A tyrosine on one of the target's helices lay at the centre of this binding site, offering both an aromatic ring to pack against and a hydroxyl for hydrogen bonding. The target was a PadR N-terminal domain-containing transcription regulator from unclassified Chloroflexota, and the binder was a 66-residue miniprotein. Nothing was assayed: all structures and effects on binding were predictions.

Target sequence: MVRRSLTIEHALLGVIQQGPLHGYQLHQQLCDPHGLGVVWRIKQAQLYAWLDKLEGDGYITSSMQPQETRPARRVYQLTAFGQRAFQEWLSTPVHAPRYMRQEFQAKLYFAQGGSPEQFARLVALQRTACQGWLADHQSQAVEEKDGHAYAWLVDQYRVGQIQAMLDWLDLCQGTLYRSQENTASQ

Starting binder: HLENFSPDQVDEFYYRFAKRFGADAALRLPADEDPQIAAHLAKKALETGDIEPYLSEFARAFGLDQ

The two are predicted to dock like this:
């Protein structure tokens, strides 16, 4: 069984926030190969499980939208509770390195569409968290080398991963912040 | 053969399935579930005006009607 991720649920809130959407539009946006689709693969049926959960928990509502020549279609919109949950998620850095691969990348996707201030703050908070992880591992790794070479080597792999995350965050800042700046001036 | 079919009807079929049998049942669908099965049943539901027997048929086909 694949681990169920709160990331998909929050990403759905983020997509719905952009406007009332129906199901195949939601699936297409979540799986856009030039957007969130680089982060994950989602089956259509799985989408409706998450939508049902979000609706039952009060994050979204749905209603039937009439169409002139076709049967009515179901359209989804955020509740006030859903809007608050998404904004809190978007403004919070991930708390462990393992969430940098998927969850933070999803946050970054939505942050790039928001204000330059919100984007910059998220990246700065995440950099601070990564710096803390790095400092913790470096201190512990020196101690472990003196007694346990294998454990020290494994920890050095972790140190390298965290350093790469820091370099990557700098790349994100330089690439996406400049892009937001250009879009906002237009 | 699916030329008169609307993606909105497949969307509604999956929505109704999750409501009827629960989110956990919908997540237990196999990774290789063929969406053409849902499309076929949704088309029949539209033609007959009654979705319930086709939701039940879908659940039984995947052992999800517990």
């Amino acid at each position: 069984m694949v681990r169920r991720s709160l990331t998909i649920e929050h990403a759905l809130l983020g997509v719905i926030q952009q406007g009332p959407l129906h199901g195949y539009q939601l699936h297409q946006q979540l799986c856009d190969p030039h957007g969130l689709g680089v982060v994950w693969r989602i089956k259509q049926a799985q989408l409706y499980a998450w939508l049902d959960k979000l609706e039952g928990d009060g994050y979204i509502t749905s209603s039937m939208q009439p169409q002139e020549t076709r049967p009515a279609r179901r359209v989804y919109q955020l509740t006030a509770f859903g809007q608050r949950a998404f904004q809190e998620w978007l403004s919070t850095p991930v708390h462990a390195p393992r969430y940098m691969r998927q969850e933070f990348q999803a946050k970054l996707y939505f942050a790039q569409g928001g204000s330059p201030e919100q984007f910059a703050r998220l990246v700065a908070l995440q950099r601070t968290a990564c710096q803390g992880w790095l400092a913790d591992h470096q201190s512990q790794a020196v101690e472990e080398k003196d007694g346990h070479a294998y454990a020290w080597l494994v920890d050095q792999y972790r140190v390298g991963q965290i350093q790469a995350m820091l370099d990557w965050l700098d790349l994100c800042q330089g690439t996406l912040y400049r892009s937001q700046e250009n879009t906002a001036s237009q | 053969h699916l030329e008169n079919f609307s993606p909105d009807q497949v969307d509604e079929f999956y929505y109704r399935f999750a409501k009827r049998f629960g989110a956990d049942a919908a997540l237990r669908l196999p990774a290789d579930e063929d969406p053409q099965i849902a499309a076929h049943l949704a088309k029949k539901a539209l033609e007959t005006g009654d979705i319930e027997p086709y939701l039940s048929e879908f659940a039984r086909a995947f052992g999800l009607d517990q």

That tyrosine, Tyr48, met Asp11, Tyr14 and Tyr15 on the binder's first helix, while the binder's second helix rested on target Ala49. Each mutant was compared with the parent sequence, meaning the best design up to that point.

## Mutant 1: A31L, A42L

According to the prediction, A31L with A42L made the binder far worse at holding the target. Binder Ala31, in a loop, had hydrogen-bonded through its backbone to target Lys43, while Ala42 in the third helix had no steady contact. The mutant could not be placed confidently, leaving the cause unclear.

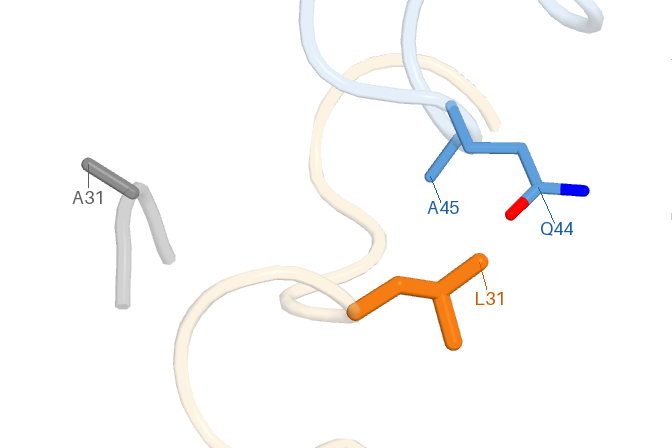
A31L laid onto the parent's pose near target Gln44 and Ala45, with the old side chain gray, the new one orange and target residues blue. These views use one predicted model apiece and draw its polar contacts as dashes; only those that persist from model to model count as bonds in the text.

## Mutant 2: V10D, A18G, L27K

Given V10D, A18G and L27K, the model expected diminished binding, and it found no reliable pose. Binder Val10 had only grazed target Gln44, but Ala18 had packed on target Asp52, and Leu27 on target Gln46 and Ala49. Glycine tends to loosen helices, and lysine put a charge at a packing position, so either may have hurt.

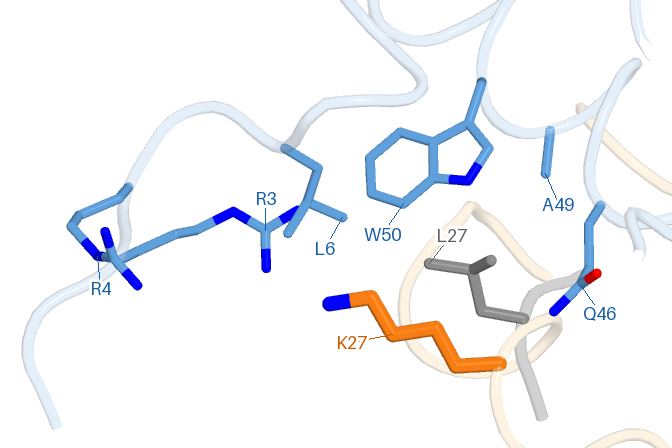
L27K near target Gln46, Ala49 and Trp50.

## Mutant 3: D8E, L27F

Relative to the parent sequence, D8E with L27F was predicted to bind about the same. The longer binder Glu8 kept its contacts with target Gln67 and Arg73 and added a salt bridge to Arg70. Binder Phe27 traded target Gln46 for Trp50 and Lys53, keeping Ala49. Packing lost by binder Tyr15 and Lys19 may have offset these gains, and the parent stayed.

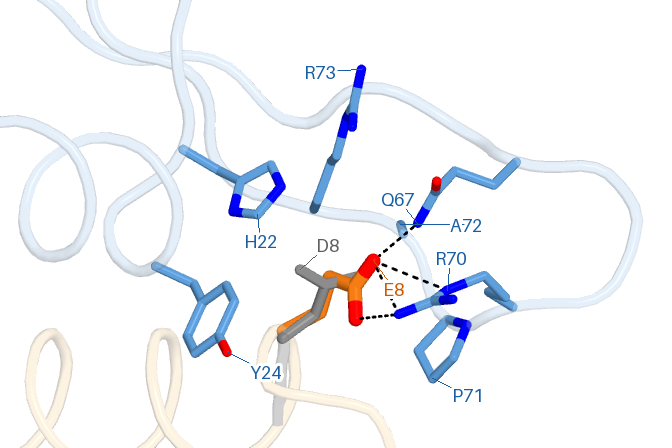
D8E among target Gln67, Arg70 and Arg73.

## Mutant 4: Y15G, A18V, L46K

Y15G, A18V and L46K were predicted to weaken the binder's hold, with no dependable pose. Binder Tyr15 had packed on target Tyr48, Glu55, Arg74 and Tyr76 and hydrogen-bonded to Glu55 and Arg74. Losing that whole side chain seemed the likeliest cause, although binder Ala18 beside target Asp52 and the peripheral binder Leu46 also changed.

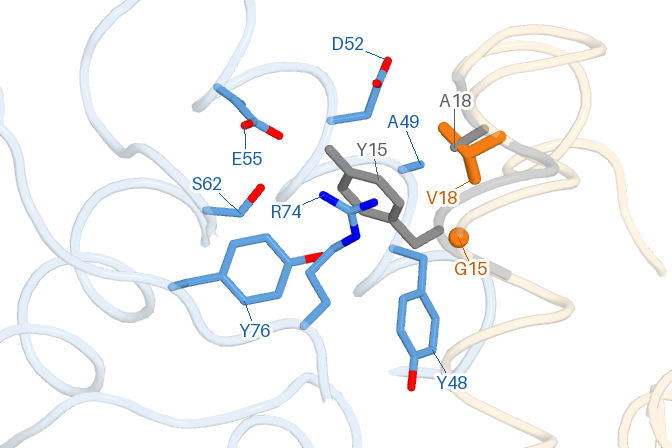
Y15G and A18V facing target Tyr48, Asp52, Glu55, Arg74 and Tyr76.

## Mutant 5: D11S, Y14F

With D11S and Y14F, the model anticipated poorer binding and could not settle on a pose. Binder Asp11 had hydrogen-bonded to target Gln44, Tyr48 and the Tyr24 backbone, while binder Tyr14 had packed on target Gln44, Ala45 and Tyr48. One substitution removed a charge and the other a hydroxyl, and their effects could not be separated.

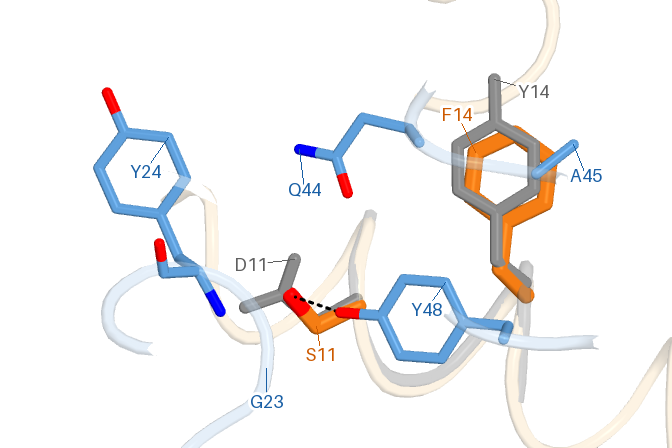
D11S and Y14F beside target Tyr24, Gln44, Ala45 and Tyr48.

## Mutant 6: P7F, V10S, D11S

The mutant carrying P7F, V10S and D11S was predicted to bind better than the parent sequence, and replaced it. Binder Pro7 had touched only target Tyr24, whereas Phe7 also reached Gly23, His27 and Gln44, apparently filling unused space. Binder Ser10 and the backbone at position 7 gained hydrogen bonds to target Gln44. Binder Ser11 still bonded to target Gln44 and Tyr48, so D11S was tolerable in this company.

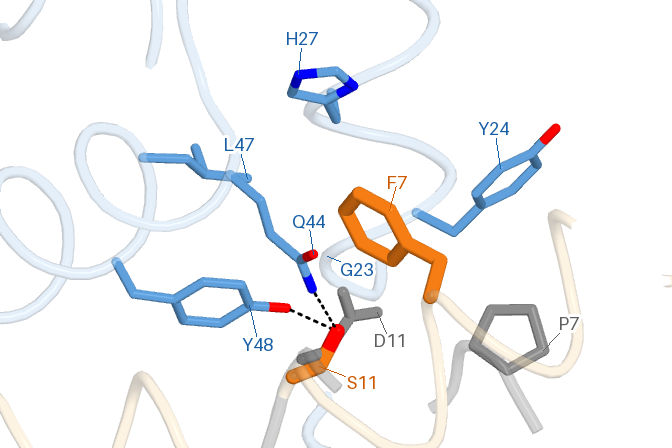
P7F and D11S among target Gly23, Tyr24, His27, Gln44 and Tyr48.

## Mutant 7: N4I, F7P, A23P

The prediction had N4I, F7P and A23P holding the target far less well. Binder Ile4 lost the asparagine's hydrogen bond and packing with target Tyr24, while binder Pro7 kept only Tyr24 from the ring's contacts. Binder Pro23 still touched target Ala49, though proline may have strained the second helix.

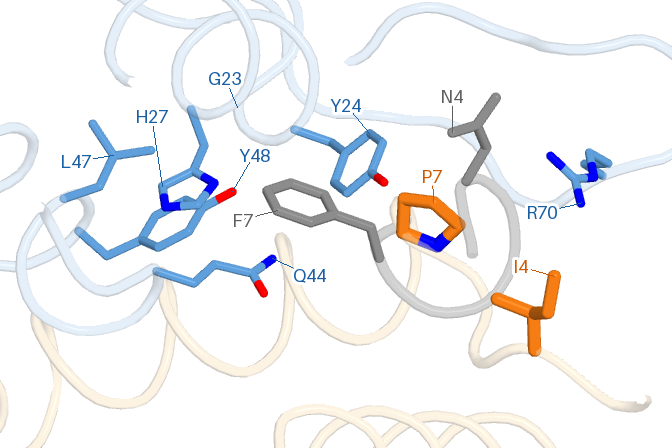
F7P and N4I near target Tyr24, His27 and Gln44.

## Mutant 8: Y15D, A23I

Given Y15D and A23I, the model expected sharply diminished binding and offered no trustworthy pose. Binder Asp15 replaced an aromatic ring with a negative charge near target Glu55, inviting repulsion. Binder Ile23 added branched bulk where alanine had rested on target Ala49, another plausible penalty.

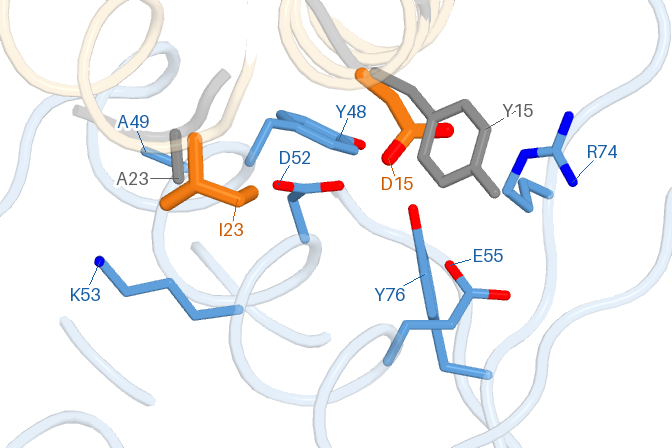
Y15D and A23I laid onto the parent's pose, near target Tyr48, Ala49, Glu55 and Arg74.

## Mutant 9: A31R, E33K

Compared with the parent sequence, A31R with E33K was expected to bind much the same. Binder Arg31 packed on target Lys43, which alanine had only brushed in this parent, while binder Lys33 lost the glutamate's faint contacts with target Lys43 and Ala45. This edge seemed to tolerate positive charge without rewarding it, and neither substitution was kept.

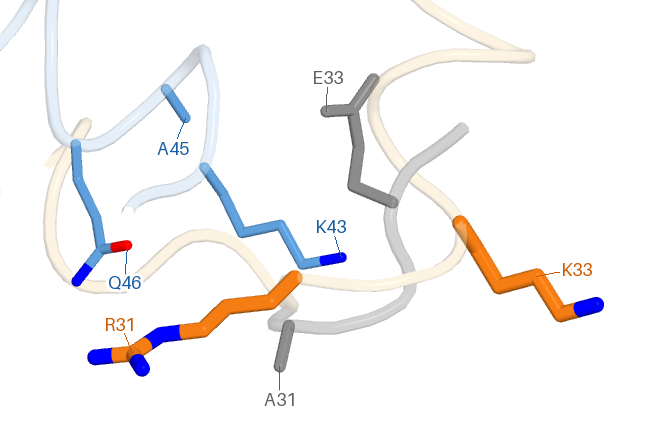
A31R and E33K near target Lys43, Ala45 and Gln46.

## Mutant 10: E12D, A23M

According to the prediction, E12D with A23M left the binder much worse at holding the target, and its placement became uncertain. Binder Glu12 had formed a salt bridge with target Arg74, which the shorter aspartate might not reach. Methionine at binder position 23 may, like isoleucine, have crowded target Ala49.

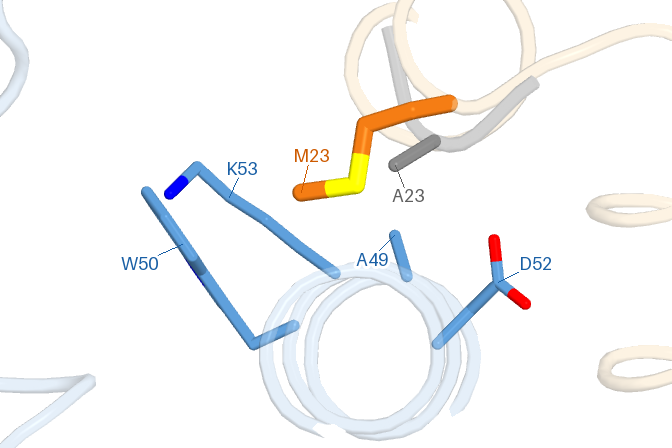
A23M beside target Ala49, Trp50, Asp52 and Lys53.

## Mutant 11: F7Y, L27V

For F7Y and L27V, the model forecast greatly reduced binding, without a credible pose. The added hydroxyl may not have fitted where binder Phe7 met target Gly23, Tyr24, His27 and Gln44. Alternatively, valine, shorter and less suited to helices, may have lost binder Leu27's packing on target Gln46, Ala49 and Trp50.

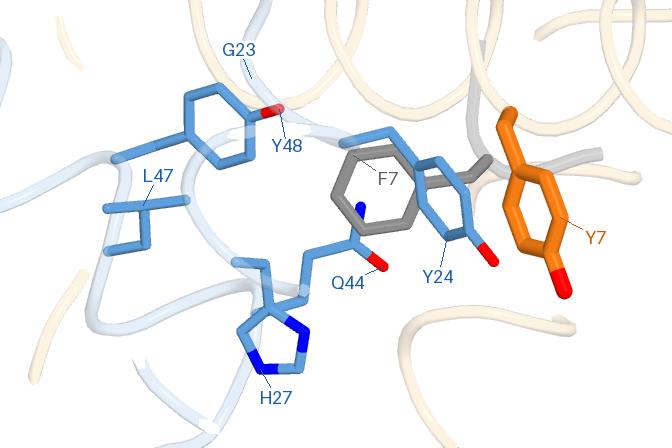
F7Y among target Gly23, Tyr24, His27 and Gln44.

## Mutant 12: N4V, F5Y, S10L

The combination of N4V, F5Y and S10L was predicted to bind worse than the parent sequence. Binder Val4 left target Tyr24 for Arg70, and binder Tyr5 added target Pro71 to its Arg70 contact. Binder Leu10 could not replace serine's hydrogen bond to target Gln44. Binder Phe7 also lost its packing on target Gly23 and His27, suggesting that this end of the helix sat less snugly.

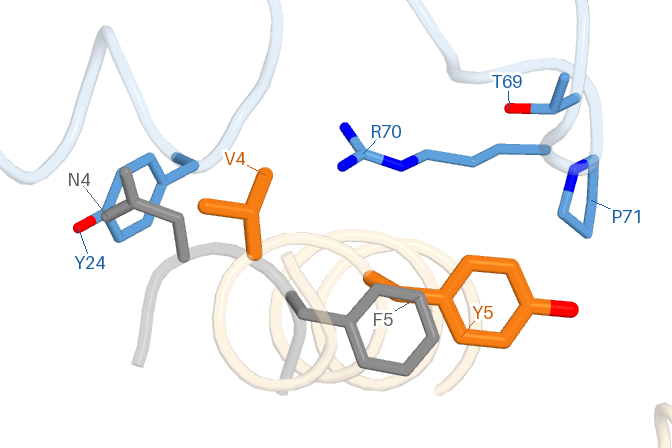
F5Y and N4V near target Tyr24, Arg70 and Pro71.

## Mutant 13: S11D, A26L

S11D and A26L were predicted to strengthen the binder's hold, and both were carried forward. The restored binder Asp11 gave up serine's bond to target Gln44 but kept Tyr48 and regained Gly23 and the Tyr24 backbone. Binder Leu26 spread across target Ala45, Tyr48 and Ala49, where alanine had reached only Ala49. Small target side chains plausibly left room for a larger hydrophobic partner, though either substitution could have driven the gain.

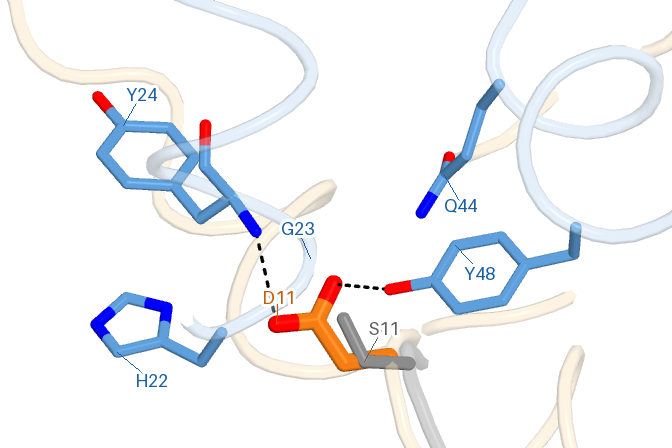
S11D beside target Gly23, Tyr24, Gln44 and Tyr48.

## Mutant 14: N4R, F7P, Q9E

Given N4R, F7P and Q9E, the model expected essentially unaltered binding, so the parent stayed. Binder Arg4 lost contact with target Tyr24, binder Pro7 touched Tyr24 alone, and position 9 remained out of contact. New hydrogen bonds from binder Tyr15 to target Arg74 and from the binder's Glu33 backbone to target Lys43 may have compensated. Phe7 therefore looked dispensable here, and F7P alone was a doubtful explanation for mutant 7.

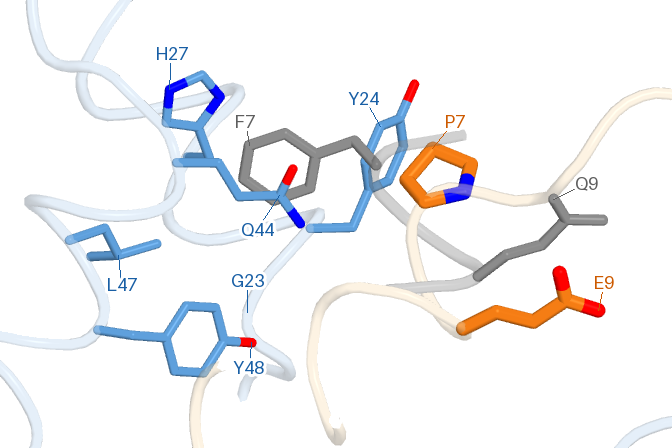
F7P and Q9E, with target Tyr24, His27, Gln44 and Tyr48.

## Mutant 15: F7L, L26R, A31Q

Relative to the parent sequence, the mutant with F7L, L26R and A31Q was expected to bind worse. Binder Leu7 reached only target Tyr24, and binder Gln31 lost the backbone bond to target Lys43. Binder Arg26 abandoned target Ala45 and Tyr48 for Trp50 and Lys53, hydrogen-bonding to the Ala49 backbone. The pose shifted and binder Tyr15 parted from target Glu55, so the new contacts apparently came at the expense of established ones.

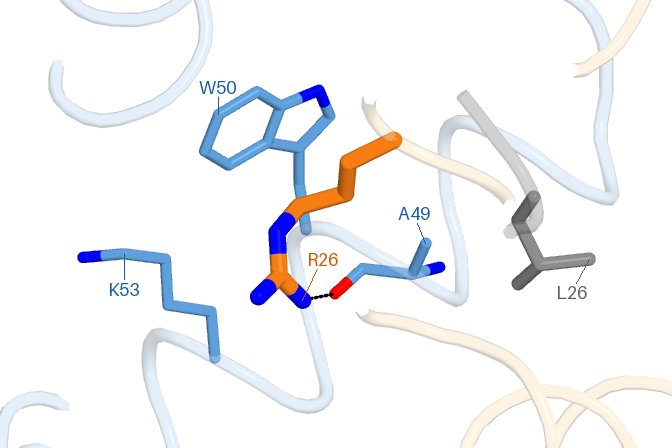
L26R near target Ala49, Trp50 and Lys53, with the old binder laid onto the new pose.

## Mutant 16: D8I, D34S

In the prediction, D8I with D34S made the binder better at holding the target, and this mutant became the parent sequence. Binder Ile8 traded a salt bridge with target Arg70 for packing on Tyr24 and Arg73, whose ring and long stem offered nonpolar surface. Binder Asp11 gained a salt bridge to target Arg73, while Ser10 lost its bond to target Gln44. Binder position 34 made no steady contact before or after, but an indirect contribution remained possible.

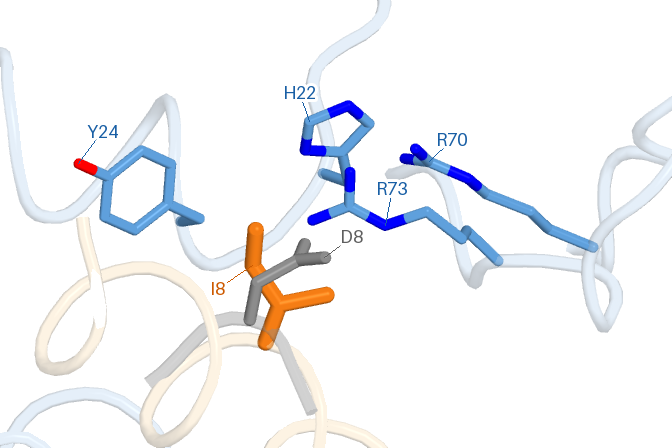
D8I among target Tyr24, Arg70 and Arg73.

## Mutant 17: D11Y, Y15L

With D11Y and Y15L, the model expected far weaker binding and gave no convincing pose. Binder Tyr11 put a bulky, neutral ring where aspartate had bonded to target Gln44, Tyr48 and Arg73. Binder Leu15 lacked both the aromatic ring and the hydroxyl, and so could not reproduce tyrosine's hydrogen bonds to target Glu55 and Ser62.

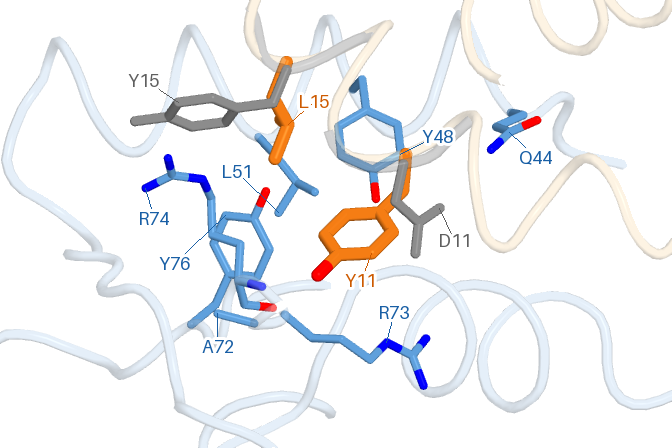
D11Y and Y15L laid onto the parent's pose, near target Gln44, Tyr48, Arg73, Arg74 and Tyr76.

## What the target wanted

The best design was mutant 16, which differed from the start by P7F, D8I, V10S, A26L and D34S. It was predicted to bind far better than the starting binder, with a confidently modelled interface.

Final binder: HLENFSFIQSDEFYYRFAKRFGADALLRLPADESPQIAAHLAKKALETGDIEPYLSEFARAFGLDQ

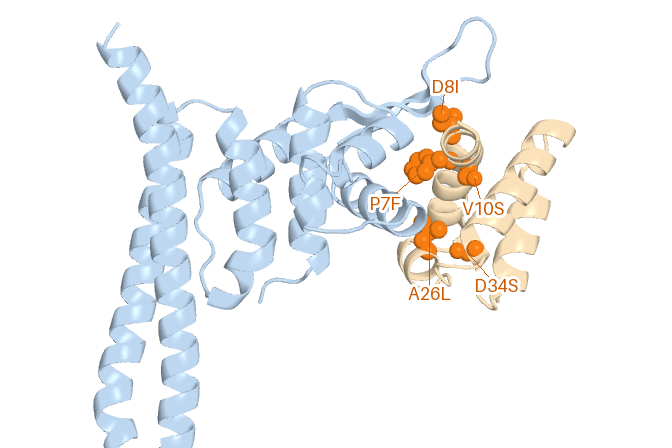
The whole final complex, with the target pale blue, the binder pale orange and side chains differing from the start as orange spheres.

The predictions favored surrounding target Tyr48 with binder Tyr14, Tyr15, a hydrophobic Leu26 and a small hydrogen-bonding residue at position 11, where aspartate could also pair with target Arg73. Around target Tyr24, the best design offered a polar Asn4 and nonpolar Phe7 and Ile8, though the phenylalanine was not always needed. It kept complementary charges too: binder Glu12 against target Arg74, Lys19 against target Asp52 and Glu55, and Asp24 against target Lys53. Beside target Ala49, the predictions favored a small residue at binder position 23 and a sizeable hydrophobic one at 27.

They argued against replacing binder Tyr15 or Ala23, since every such mutant was predicted to bind worse, and less firmly against a ring at position 11 or positive charge at 26 and 27. Because substitutions always came in groups, these preferences remained inferences.